# Shaping a nanobody against a RelE/StbE toxin

Our target was a bacterial mRNA interferase of the RelE/StbE family, toxins that cleave messenger RNA. The site combined a beta strand with neighbouring helices and loops.

The target sequence: MSSYTIVLAFKAQKQLDKFSDHIATPILEAIANLAEDPRPSGCKKLKGRDGYRIRTGNYRIIYEIFDTDLVIDVVAVGHRKDIYE

The starting nanobody: QVQLVETGGGLVQPGGSLRLSCTASGFSFRFFGMNWVRQAPGKGLEWLSGIRGGTGKTYYADSVKGRFTISRDNAKNTLYLQMNSLQPDDTAVYFCAKDRGLYSPNPGDIDALDYWGQGTQVTVSS

Predicted structure:
Amino acid sequence: MSSYTIVLAFKAQKQLDKFSDHIATPILEAIANLAEDPRPSGCKKLKGRDGYRIRTGNYRIIYEIFDTDLVIDVVAVGHRKDIYE
Amino acid sequence: QVQLVETGGGLVQPGGSLRLSCTASGFSFRFFGMNWVRQAPGKGLEWLSGIRGGTGKTYYADSVKGRFTISRDNAKNTLYLQMNSLQPDDTAVYFCAKDRGLYSPNPGDIDALDYWGQGTQVTVSS
């Protein structure tokens, strides 16, 4: 089973810093699960840009997949009303 | 600027215990994996243990499993290594090191560690 390295872009780090631990924890768990399944059931390829989106509750996680390097770059995290596709 | 500062090293007798601390600043500590690595005199770097950001899952090299315990306190931005049953071949400089990301799939891959502390000396001798 291939596992990916997960990195957080600066924007995603700043967005996560705004959340309390109880909000951030399930988001971080969903992100961590991408390491073993980068295209989970329910992920969506974004329109008009590179990358994918997954959801956890009312939050969306925007990420890019680099299969050759086995890297996932989490580019943005936020409440679904604040994240536009 | 990222800074990692190790403390808690010293001289201990065989069979003894030490607790190392690493205080982190300059980054959002709770999101990044943290690691302990040592370098014995005249030898290369040996990865010992890591702890994931987020979930806090822990990993150990076989050489220290059962004797060393990694932990973190995200509220204090501090990484710990509890070392028990120390023997002379545990003598080394011990480094705290940060993963470049939330998760690295290959525990012990030193190339995934982007920032390092300056180290703290541990000496196990009679």

Numbering runs sequentially along each chain, without an antibody scheme. Every structure and outcome here was computed, and none was tested at the bench. Each variant added mutations to the best nanobody so far, the reference, and was compared with it.

## CDR1 and its neighbouring loops

We began with R30M/G101L, in CDR1 and CDR3. The starting nanobody had no reliable placement on the target, so neither old residue had assignable contacts. This variant came out behind in the prediction. It too lacked a dependable pose, leaving no structural explanation.

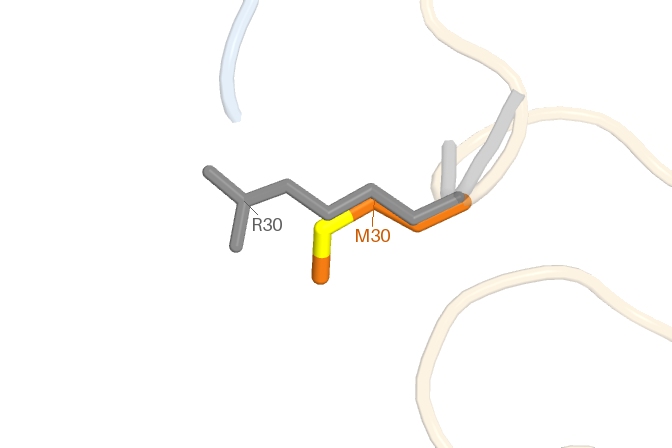
R30M with the old binder laid onto the new pose, the old side chain gray and the new orange; target residues, blue in the close-ups, are too distant to appear here. The close-ups each come from a single predicted structure, whose polar contacts are dashed; the text counts only contacts that most of the models share.

F31V/F32H/G54D replaced two CDR1 phenylalanines and a CDR2 glycine, again with no known partners. It fell behind the start and remained unplaced, so contacts could not tell us why.

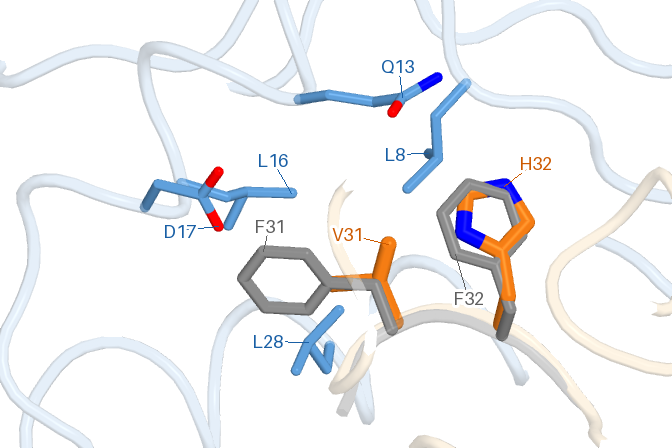
F31V/F32H beside target L8, Q13, L16, D17 and L28.

S28R/F31M put two long, flexible side chains into the unplaced CDR1. It came out far ahead and became the reference. A pose emerged, with binder R28 lying against target Q13 and K14 and forming a salt bridge to D17. Binder M31 nestled among target L8, Q13, L16 and D17. Charge pairing and a pliable hydrophobic side chain may both have helped.

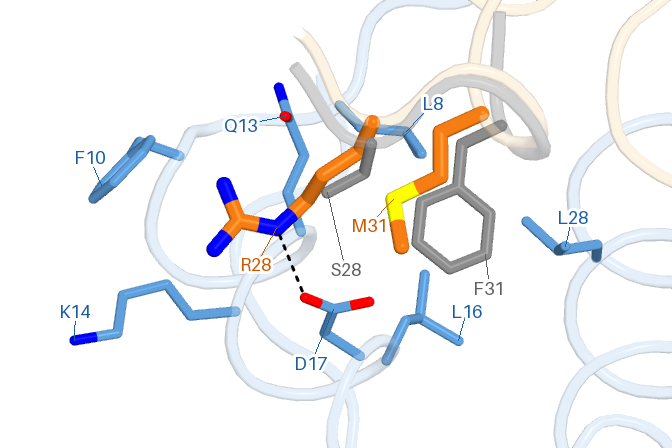
S28R/F31M with target residues including L8, Q13, K14, L16 and D17.

## The target's helices and strand edge

Next came R30Y/L102D. Binder R30 had a salt bridge to target D21 and a hydrogen bond to the L16 backbone. Binder L102 paired backbones with target I6 and touched I6, I31 and A32. The prediction put this variant far behind, with no trustworthy pose. Losing the salt bridge or forcing a charge into a hydrophobic patch could each explain that.

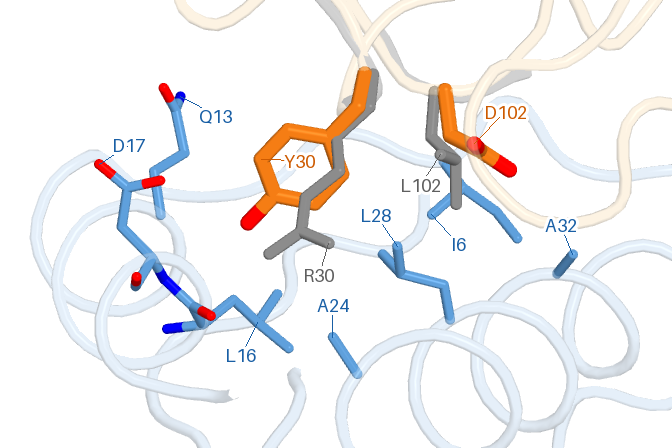
R30Y/L102D laid onto the earlier pose, near target I6, L16, L28 and A32.

M31W/G54A enlarged two binder residues: M31, which sat against target L8, Q13, L16 and D17, and G54, which grazed target L28. It finished far behind, and the placement became uncertain. Tryptophan may have been too bulky, or CDR2 may have needed glycine's flexibility.

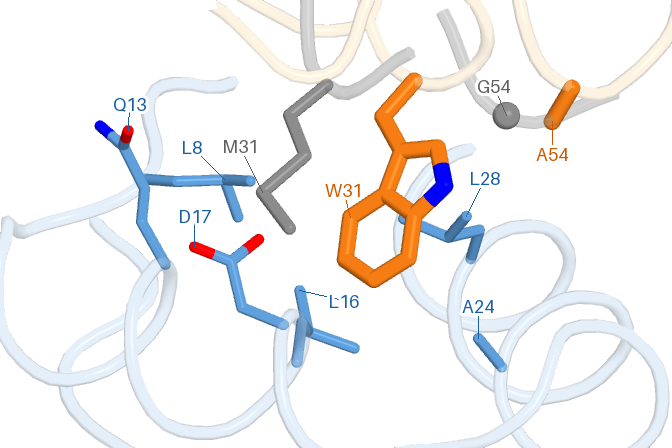
M31W/G54A near target L8, Q13, L16, D17 and L28.

With R100E/L102F we reversed a charge that skimmed target T5 and V7, and enlarged the leucine facing target I6, I31 and A32. The pair came out far behind. No reliable pose remained to show whether charge or bulk was responsible.

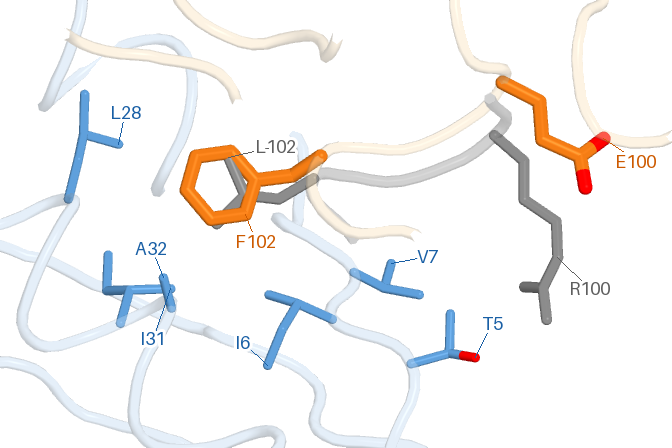
R100E/L102F with target T5, I6, V7, L28, I31 and A32.

F32L/G54P removed a ring resting on target Q13 and stiffened the position near target L28. This variant trailed by a wide margin and could not be placed. Perhaps the ring was missed, or proline distorted CDR2.

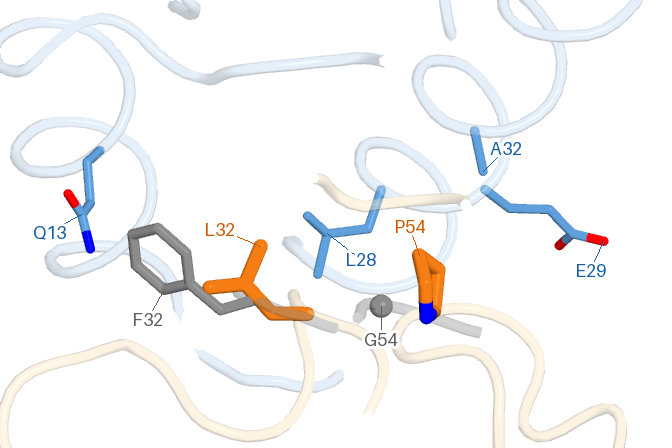
F32L/G54P beside target Q13, L28, E29 and A32.

In F32M/R100K, the ring on target Q13 became a flexible chain, and the arginine near target T5 and V7 became lysine. The variant landed far behind, without a settled pose. Keeping hydrophobicity at one position and positive charge at the other was evidently not enough.

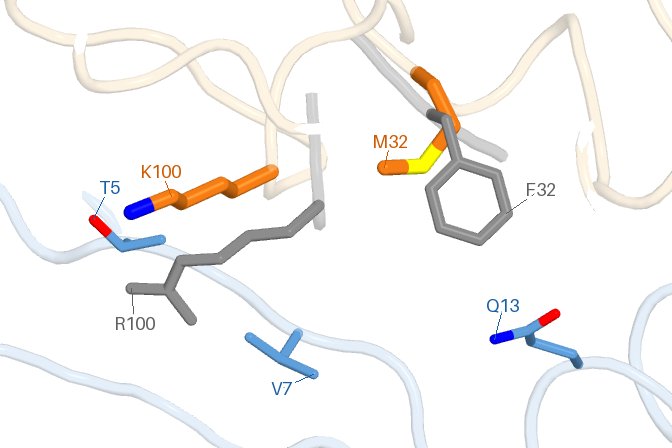
F32M/R100K with target T5, V7 and Q13.

F32S/S104G shrank that same ring position and removed a serine that brushed target T5. Again the prediction left the variant far behind and unplaced. Three replacements of binder F32 had now accompanied a lost pose, suggesting that the ring mattered, although none was made alone.

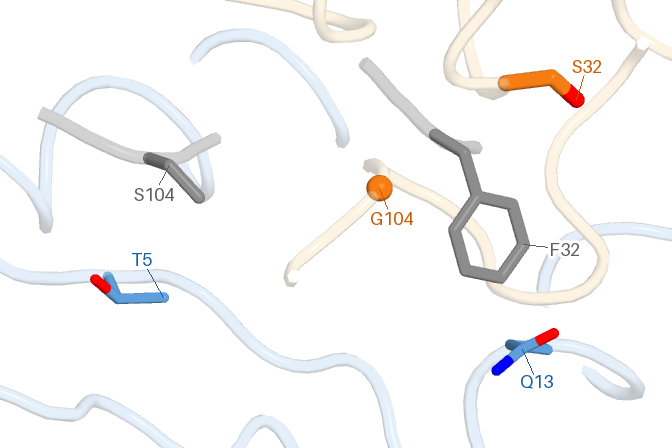
F32S/S104G beside target T5 and Q13.

## The hydrophobic patch and its rim

R28S/L102F restored serine in place of the arginine paired with target D17, and revisited the leucine on target I6, I31 and A32. It came out ahead and became the reference. Binder S28 hydrogen-bonded to target D17. Binder F102 kept the leucine's contacts while also reaching target L8 and L28, and binder R52 gained a salt bridge to target E29. The ring probably filled the patch more completely, which cast suspicion on R100E in the earlier pairing.

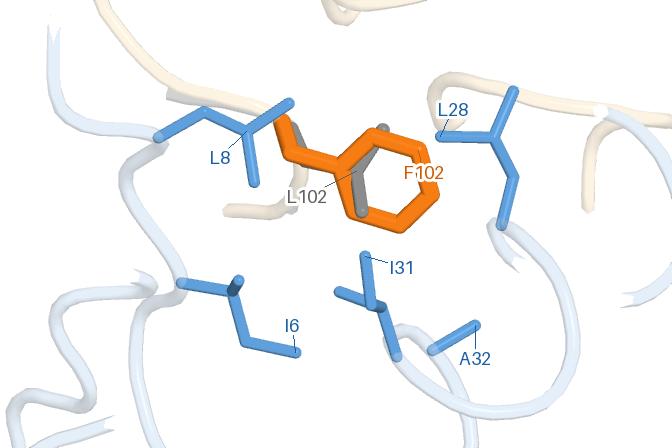
L102F among target I6, L8, L28, I31 and A32.

M31D/R52W/G56E changed the methionine beside target L8 and L16, the arginine contacting target E29 and A32, and a glycine with no regular partner. It dropped far behind, and the pose was no longer dependable. An aspartate against leucines seemed unfavourable, and the added negative charge may have repelled the site's acidic residues.

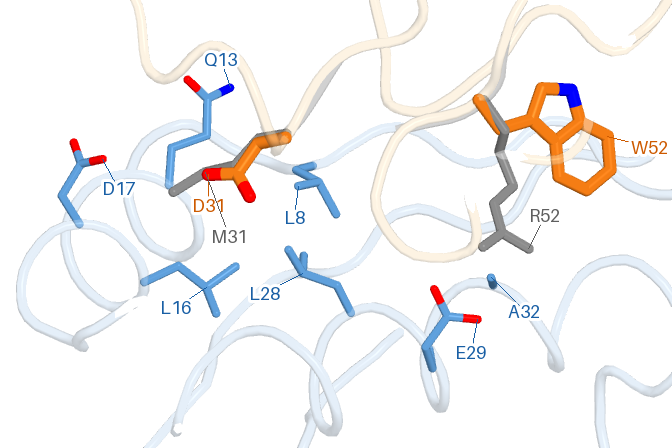
M31D/R52W laid onto the earlier pose, near target L8, L16, D17, E29 and A32.

## Where CDR1 and CDR3 flank the strand

F32Y/G101V/P107I altered the ring on target Q13, a glycine in glancing contact with target I6 and V7, and a proline with no steady partner. This variant moved far ahead in the prediction, and we carried all three mutations forward. Binder Y32 added a hydrogen bond to target Q13, V101 lay against target T5 and V7, and I107 made no lasting contact. Binder M31 now reached target L28 as R30 left it, and binder R52 lost its contacts. The new hydrogen bond and strand packing plausibly explained the gain, though no mutation was isolated.

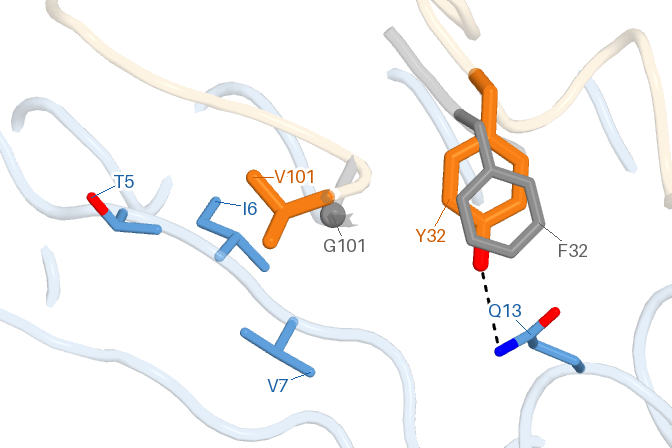
F32Y/G101V with target T5, I6, V7 and Q13.

M31F/R52V returned phenylalanine to the position touching target L8, Q13, L16, D17 and L28, and replaced the now disengaged arginine. It came out behind. Binder F31 touched the same residues and V52 found no partner, but R30 lost a hydrogen bond to the backbone of target F19. The rigid ring may have nudged CDR1.

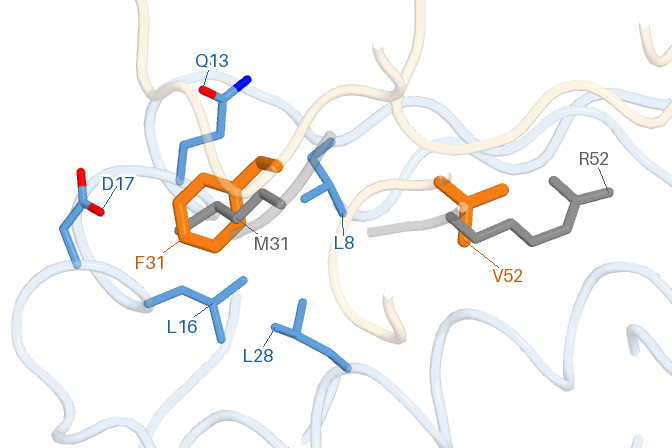
M31F/R52V with target L8, Q13, L16, D17 and L28.

Y32V/S104V substituted valine for the tyrosine bonded to target Q13 and the serine skimming target T5. The prediction placed it behind the reference. Neither valine held a contact. Binder Y103 gained target A32, but binder M31 slipped from target D17 and binder V101 from target T5. Valine was probably too short to reach Q13.

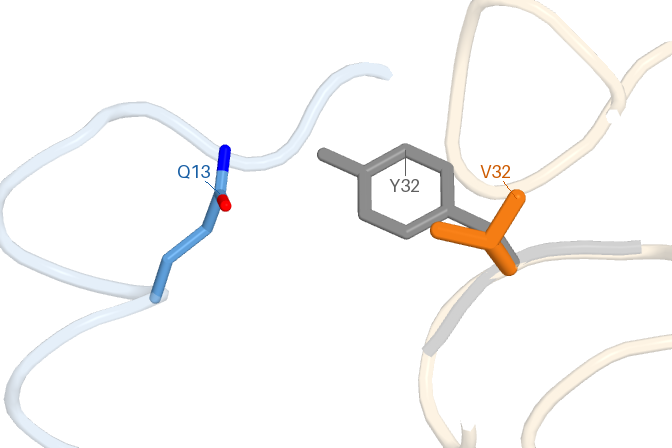
Y32V beside target Q13.

## Contacts with the target backbone

R30H/V101P changed the arginine bonded to target D21 and the L16 and F19 backbones, along with the valine on target T5 and V7. It came out far behind, with no credible pose. Histidine likely lacked arginine's reach and charge, while proline may have disturbed the adjacent backbone pairing.

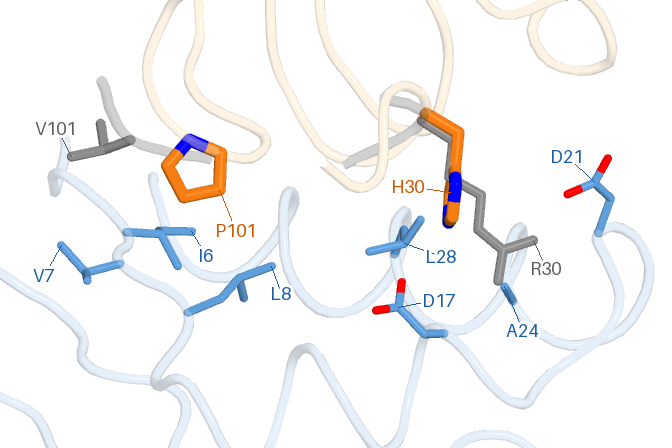
R30H/V101P laid onto the earlier pose, near target I6, V7, D17 and D21.

R30L/F102L/Y103E replaced that same arginine and both rings on target I6: binder F102, which filled the hydrophobic patch, and Y103, which also touched target A35. This variant fell far behind. The pose and both backbone bonds to target I6 survived, but binder L30 merely rested against target D21 and L28. Binder L102 lost target L28 and A32, and E103 lost target A35. Backbone pairing apparently could not compensate for the missing polar bonds and packing.

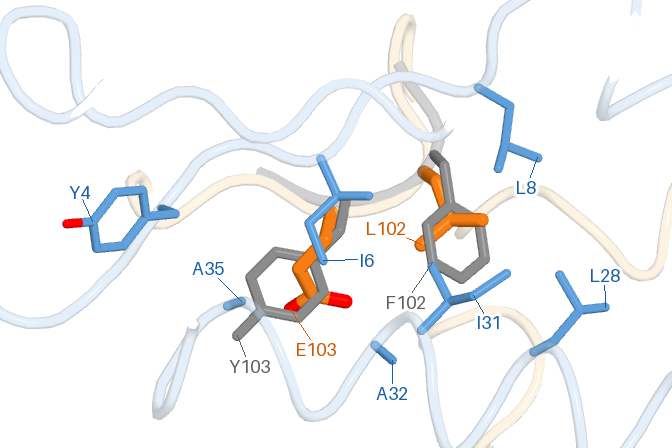
F102L/Y103E with target residues including I6, L8, L28, I31, A32 and A35.

## The whole interface

The best design was the reference established by F32Y/G101V/P107I. It differed from the start by F31M/F32Y/G101V/L102F/P107I and came out far ahead of it in the prediction.

Its sequence: QVQLVETGGGLVQPGGSLRLSCTASGFSFRMYGMNWVRQAPGKGLEWLSGIRGGTGKTYYADSVKGRFTISRDNAKNTLYLQMNSLQPDDTAVYFCAKDRVFYSPNIGDIDALDYWGQGTQVTVSS

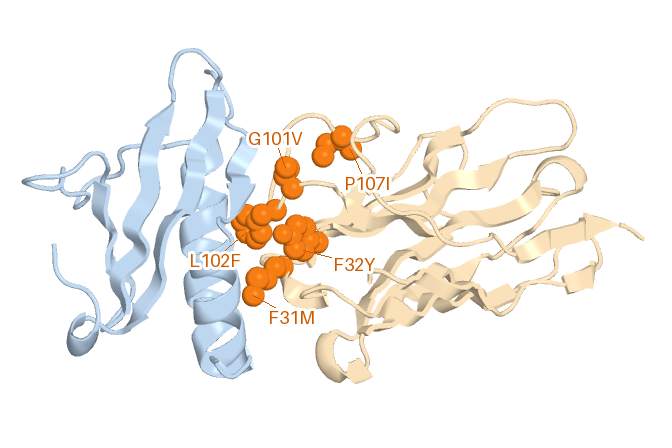
The final complex, with the target pale blue, the binder pale orange and side chains changed from the start as orange spheres.

So what did this target want? In CDR1, the predictions favoured arginine at 30 to engage target D21 and nearby backbone, flexible methionine at 31 against the target's leucines, and an aromatic at 32, preferably tyrosine for target Q13. Serine at 28 sufficed for target D17.

In CDR3, they favoured valine at 101 over the target strand, phenylalanine at 102 in the hydrophobic patch, and tyrosine at 103, with both aromatic residues bonded backbone to backbone with target I6.

Because mutations always came in groups, the cautions remain inferences. The predictions disfavoured acidic residues at 31, 100, 102 and 103, rings at 31, proline at 101, replacing glycine 54, and giving up either the arginine at 30 or the ring at 32.